User: The target is a helicase-associated domain-containing protein from an Acidobacteriota bacterium: MQTRPHCTADCTGNKSNGDRLTKIAFVWHLIKEAHKRGIEETRKYRKKHGTANCPVKYITADGYRLGEWQSRIKQRRKKRKLSPKTIKELETLGFEWGKRQESRLKD

The starting design is an 82-residue minibinder: SLYKIFKKFMKEIEENPEKGMDKMMKYMMKMVEYIEKNLSGEEAEKLMEILMKYFKYMILYMIRNYLDLSPEERRFFYELLQ

Where does it sit?

Advisor: Mostly along a helical stretch of the target bearing Leu21, Ile24, Val27, Trp28 and Ile31, while a binder loop reaches target Arg72 and Arg76. All structures and binding effects here are computed predictions, not experimental findings.

User: What does the first round do, with binder Asp22 to Pro and Glu45 to Tyr?

Advisor: Asp22 hydrogen-bonds to target Trp28 and forms a salt bridge with Lys32; Glu45 grazes target Arg20. The variant is predicted to bind more weakly, so the start remains the running best. No reliable pose emerges, though proline plausibly disturbs the binder's second helix.

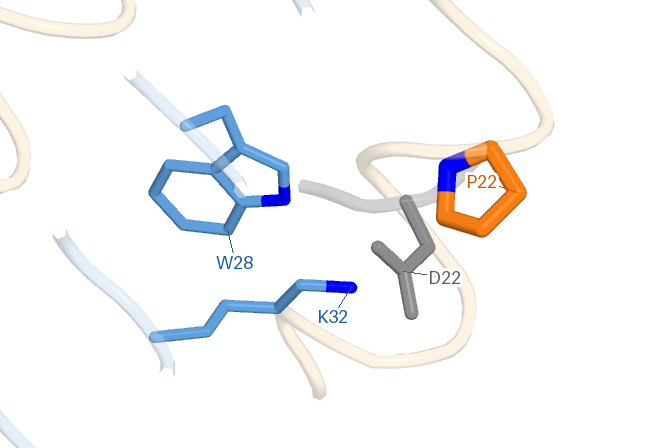
Asp22 to Pro near target Trp28 and Lys32, with the old side chain gray, the new one orange and target residues blue. In every panel, a dashed line is a polar contact in that particular model; some don't hold up in repeat predictions, and the text doesn't count them.

User: What about Met21 to Val and Asp68 to Ala?

Advisor: Met21 rests on target Trp28; Asp68, in the loop, meets target His35 and Ile73 and pairs with Arg76. Tighter binding is predicted, and both changes are kept. The pose shifts: Val21 has no steady partner, Ala68 lies against target Arg72, and binder Phe55 reaches target Val27. That repositioning may explain the gain.

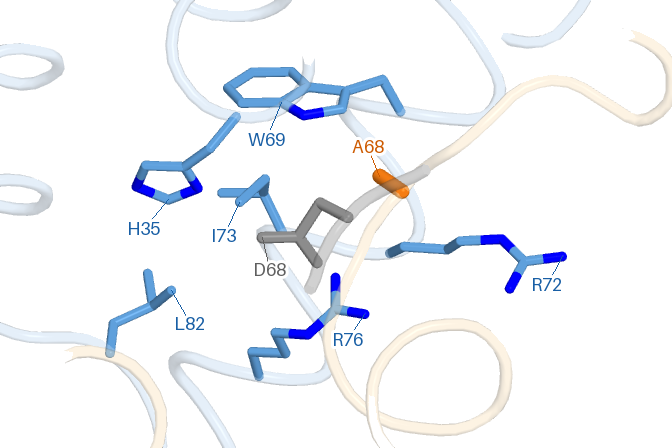
Asp68 to Ala, with target His35, Arg72, Ile73 and Arg76.

User: And Ala68 to Pro with Leu81 to Thr?

Advisor: Ala68 touches target Arg72, and Leu81, in the fourth helix, touches target Val27. This is expected to be a much weaker binder than the running best and is dropped. Its placement is uncertain; proline may constrain the loop, and threonine offers less hydrophobic surface.

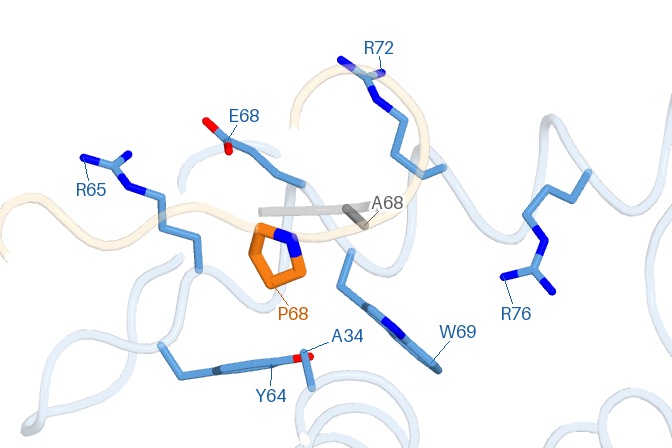
Ala68 to Pro, with target Trp69, Arg72 and Arg76.

User: How do Glu45 to Phe and Ala68 to Lys fare?

Advisor: In the running best, Glu45 forms a salt bridge with target Arg20, and Ala68 meets target Arg72. Predicted binding is far weaker, so neither change stays. There is no dependable pose to read, but removing an acid and adding a base near arginines could both be unfavorable.

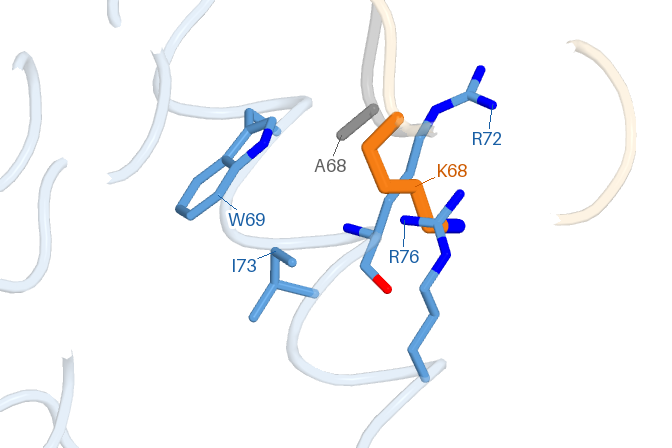
Ala68 to Lys laid onto the earlier design's pose, near target Arg72 and Arg76.

User: What happens with Leu67 to Phe and Leu69 to Phe?

Advisor: In the loop, Leu67 makes a backbone hydrogen bond to target Arg76, and Leu69 only brushes target Ala34. The pair is predicted to bind much more tightly and becomes the running best. In a shifted pose, Phe67 keeps that bond and contacts target Trp28, Ile31 and His35, while Phe69 covers target Ile31, Ala34 and His35. The rings probably fill space the leucines leave open.

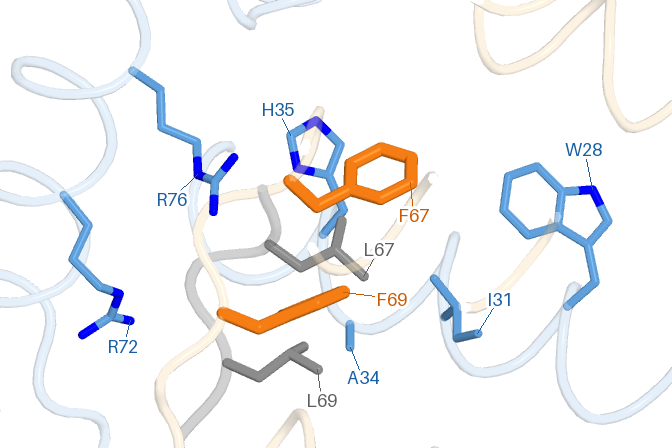
Leu67 and Leu69 to Phe, with target Trp28, Ile31, Ala34 and His35.

User: What of Glu36 to Ile, Lys56 to Ser and Asn65 to Glu?

Advisor: Glu36 touches target Asn14; Lys56 lies on target Ile24, near the like-charged Arg20; Asn65 hydrogen-bonds to target Arg76 and Lys81. A far weaker binder is expected, and the changes are discarded. Glu65 gains a salt bridge with target Lys81, but Ile36 has no steady contact and Ser56 hardly reaches target Ile24. Lost packing may outweigh the new charge pair.

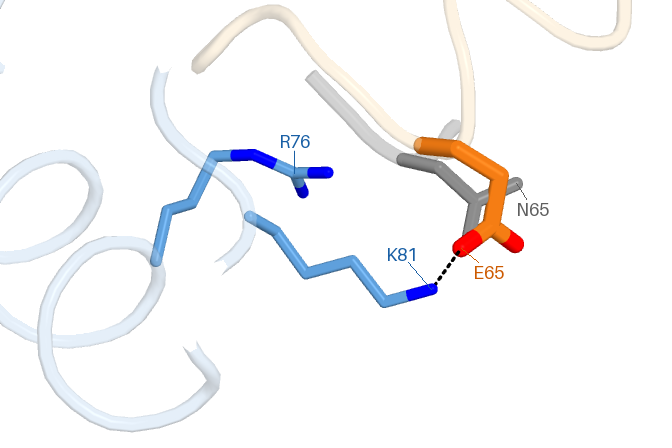
Asn65 to Glu, with target Arg76 and Lys81.

User: And a round with Met48 to Leu and Met52 to Ala?

Advisor: Both sit in the third helix, Met48 against target Asn17 and Met52 against target Arg20 and Leu21. This design is predicted to bind more tightly and is carried forward. Leu48 still meets target Asn17, and Ala52 still meets target Leu21, now joined by binder Val32. Less bulk may let the helices settle together.

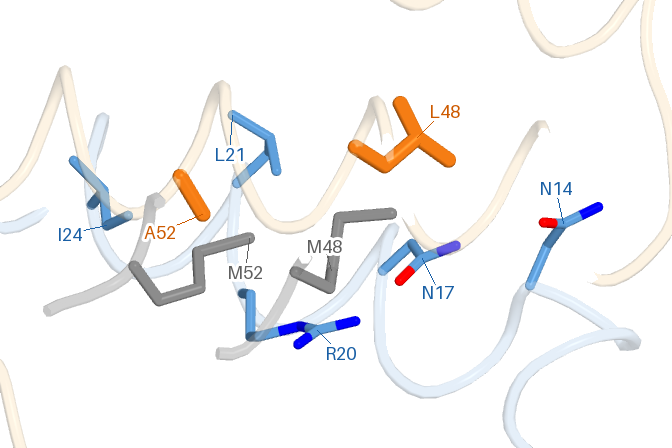
Met48 to Leu and Met52 to Ala, with target Asn17, Arg20 and Leu21.

User: What about Met28 to Gln, Ile59 to Ser and Tyr66 to Phe?

Advisor: Binder Met28 has no steady partner, Ile59 touches target Ile24 and Trp28, and Tyr66 touches target Ser83. The result is expected to be a stronger binder, making it the running best. Gln28 hydrogen-bonds to the backbone of target Leu21 and lies against Trp28, Ser59 hydrogen-bonds to that tryptophan, and Phe66 skims target Arg76. The new bonds may help, though no change is tested alone.

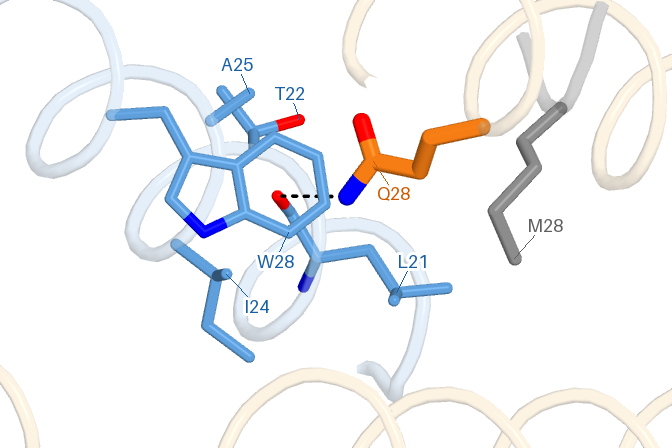
Binder Met28 to Gln, with target Leu21 and Trp28.

User: How about Glu45 to Asp, Ser59 to Ile and Phe77 to Leu?

Advisor: Glu45 hydrogen-bonds to target Asn17 and Ser59 to target Trp28, while Phe77 covers target Leu30 and Ile31. Much weaker binding is predicted, so the running best stands. Asp45 keeps only the backbone bond, Ile59 trades its hydrogen bond for nonpolar contacts, and Leu77 loses target Ile31. Any of these losses could contribute.

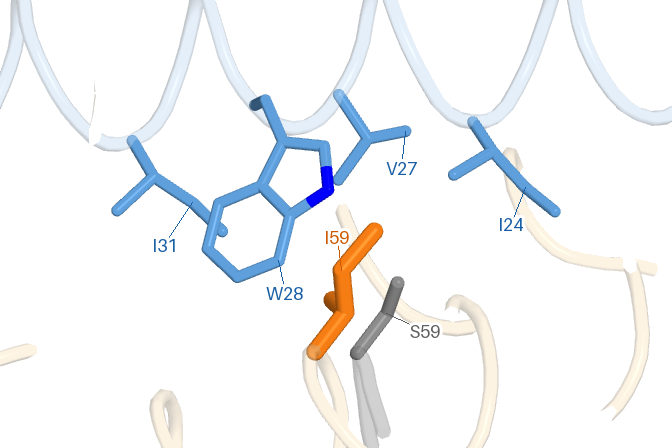
Ser59 to Ile, with target Ile24, Val27 and Trp28.

User: What comes of Glu49 to Tyr and Phe69 to Tyr?

Advisor: Glu49 leans on target Asn17, and Phe69 on target Ile31 and Ala34. The variant is predicted to bind far more weakly and is set aside. Tyr49 scarcely reaches target Asn17; Tyr69 keeps its packing and hydrogen-bonds to the backbone of target Ile31. Burying a hydroxyl may cost more than that bond returns, and binder Glu18 also loses its salt bridge with target Lys36.

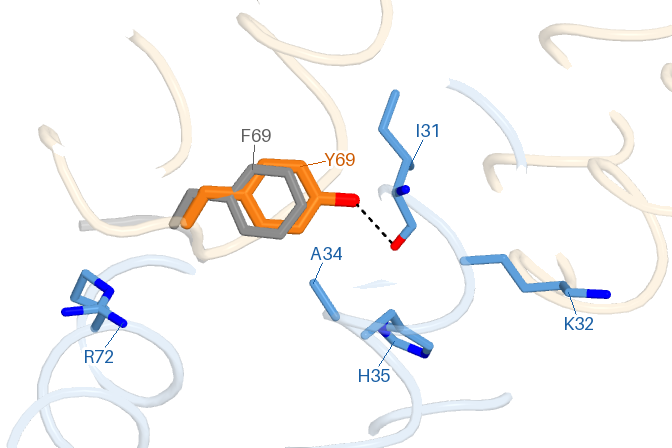
Phe69 to Tyr, with target Ile31 and Ala34.

User: And Met25 to Gln with Lys26 to Glu?

Advisor: In the second helix, Met25 lies across target Trp28 and His29, while Lys26 has no lasting contact. This should be a much weaker binder by the predictions, and it is not kept. Gln25 merely grazes target Ala25, and Glu26 finds no partner. Losing methionine's nonpolar cover over those rings is a likely cause.

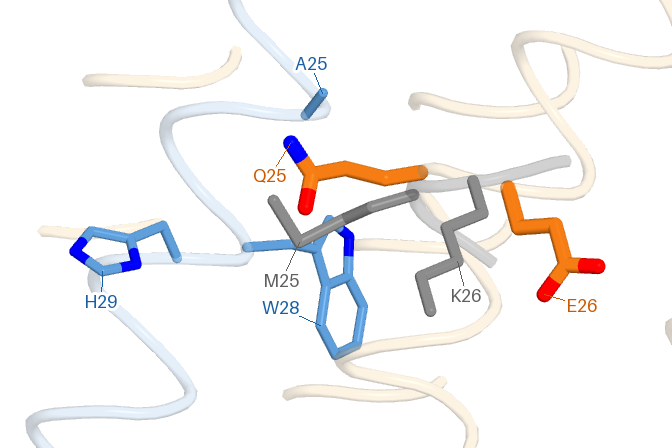
Met25 to Gln and Lys26 to Glu, with target Ala25, Trp28 and His29.

User: What do Glu36 to Gln and Phe66 to Ala do?

Advisor: Glu36 now has no steady target contact, and Phe66 only skims target Arg76. Binding is predicted to weaken greatly, so both changes are dropped. The new residues engage just as little, so their contacts don't explain it. Farther away, binder Glu15 and Asn16 lose target Lys85, hinting at an indirect effect.

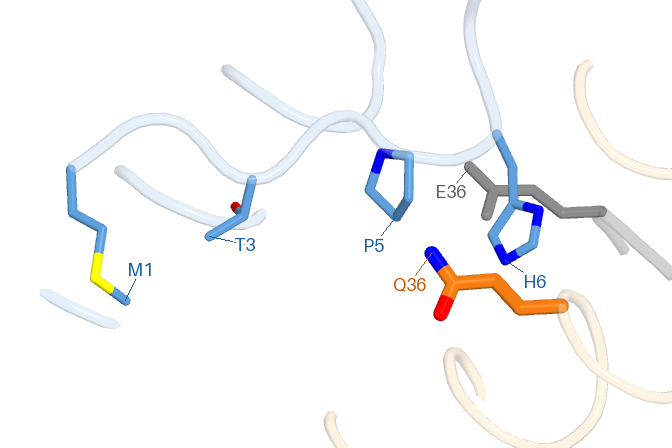
Glu36 to Gln, with target Met1, Thr3, Pro5 and His6.

User: What about Val21 to Phe and Met25 to Leu?

Advisor: Both now touch target Trp28, and Met25 also reaches target His29. The design is expected to be a far weaker binder, leaving the running best in place. Phe21 spreads over target Trp28, Ile31 and Lys32, while Leu25 exchanges target His29 for Ala25. The ring may crowd its neighbors, since binder Asp22 and Met62 lose packing against the target.

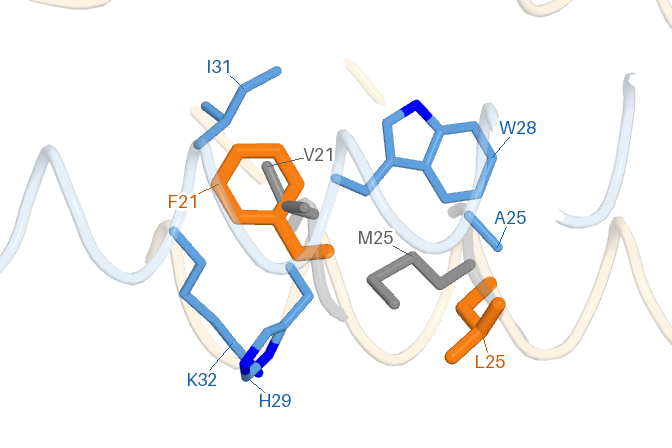
Val21 to Phe and Met25 to Leu, with target Trp28, His29, Ile31 and Lys32.

User: How does a round with Phe67 to Glu and Phe69 to Met go?

Advisor: Both rings touch target Ile31, with Phe67 also on target His35 and Phe69 on target Ala34. Weaker binding is predicted, so the phenylalanines stay. Glu67 hydrogen-bonds to target His35, Ser83 and Thr86, and Met69 retains only target Ile31. Those polar bonds apparently don't replace the aromatic packing.

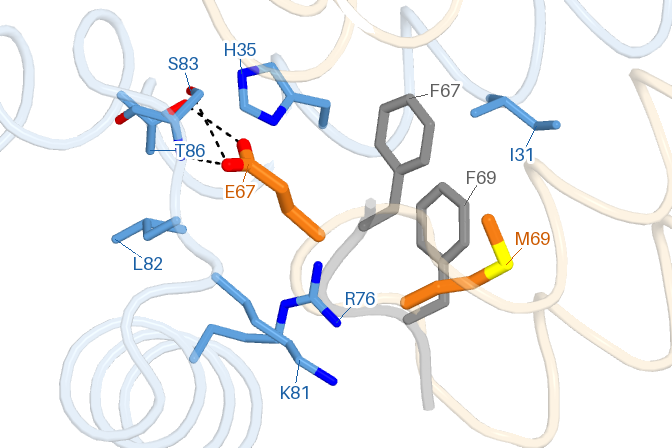
Phe67 to Glu and Phe69 to Met, with target Ile31, His35, Ser83 and Thr86.

User: And Glu45 to Arg with Ala52 to Phe?

Advisor: Glu45 hydrogen-bonds to target Asn17, and Ala52 sits against target Arg20 and Leu21. This pair is predicted to bind much more weakly and is discarded. Arg45 loses the hydrogen bonds, while Phe52 adds contact with target Ile24. The lost bonds, positive charge near target Arg20, or bulk between the helices could be responsible.

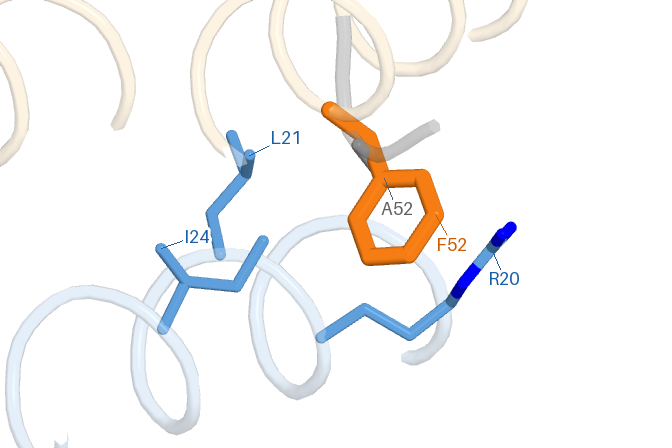
Ala52 to Phe, with target Arg20, Leu21 and Ile24.

User: What of Leu48 to Phe and Phe77 to Met?

Advisor: Leu48 meets target Asn17, and Phe77 meets target Leu30 and Ile31. A weaker binder is expected, and neither change is kept. Phe48 adds target Leu21, while Met77 swaps target Ile31 for Val27. As with Leu77, losing target Ile31 may matter, though neither round isolates it.

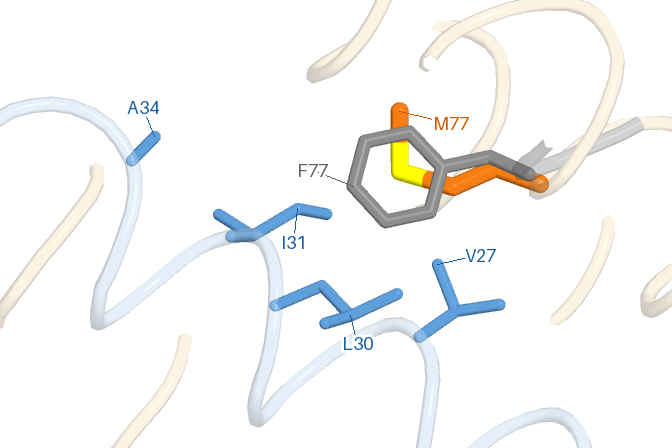
Phe77 to Met, with target Val27, Leu30 and Ile31.

User: Which design is best overall?

Advisor: The one carrying Val21, Gln28, Leu48, Ala52, Ser59, Phe66, Phe67, Ala68 and Phe69. It is predicted to bind much more tightly than the start, with a confidently modelled interface. Its sequence is: SLYKIFKKFMKEIEENPEKGVDKMMKYQMKMVEYIEKNLSGEEAEKLLEILAKYFKYMSLYMIRNFFAFSPEERRFFYELLQ

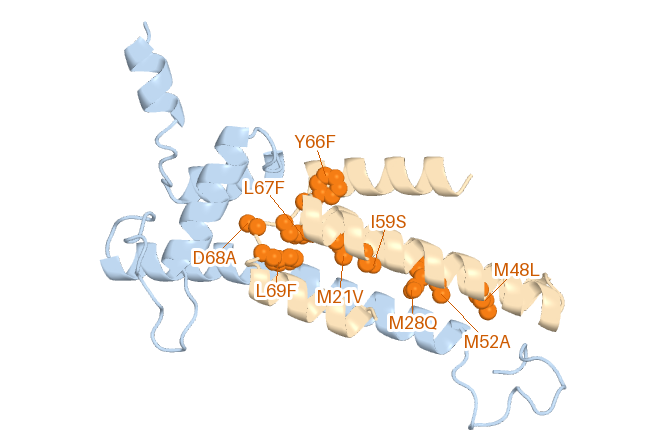
The whole final complex, with the target pale blue, the binder pale orange and side chains that differ from the start as orange spheres.

User: So what does this target want from a binder?

Advisor: The predictions favor hydrophobic cover from target Leu21 to His35. Binder Phe67, Phe69 and Phe77 surround target Ile31; binder Val21, Met25 and Phe55 flank target Trp28; and binder Leu80 and Leu81 cover target Val27. They also favor well-placed polar groups: Gln28 for the backbone of target Leu21, Ser59 for target Trp28, Glu45 for target Asn17 and Asp22 for target Lys32. Small alanines suit binder positions 52 and 68.

Because the changes come in groups, each preference is an inference. Within that limit, the predictions argue against proline at binder positions 22 and 68, positive charge at 45 and 68, large rings at 21, 48 and 52, polar replacements at 25, 67, 69 and 81, and giving up the rings at 66 and 77.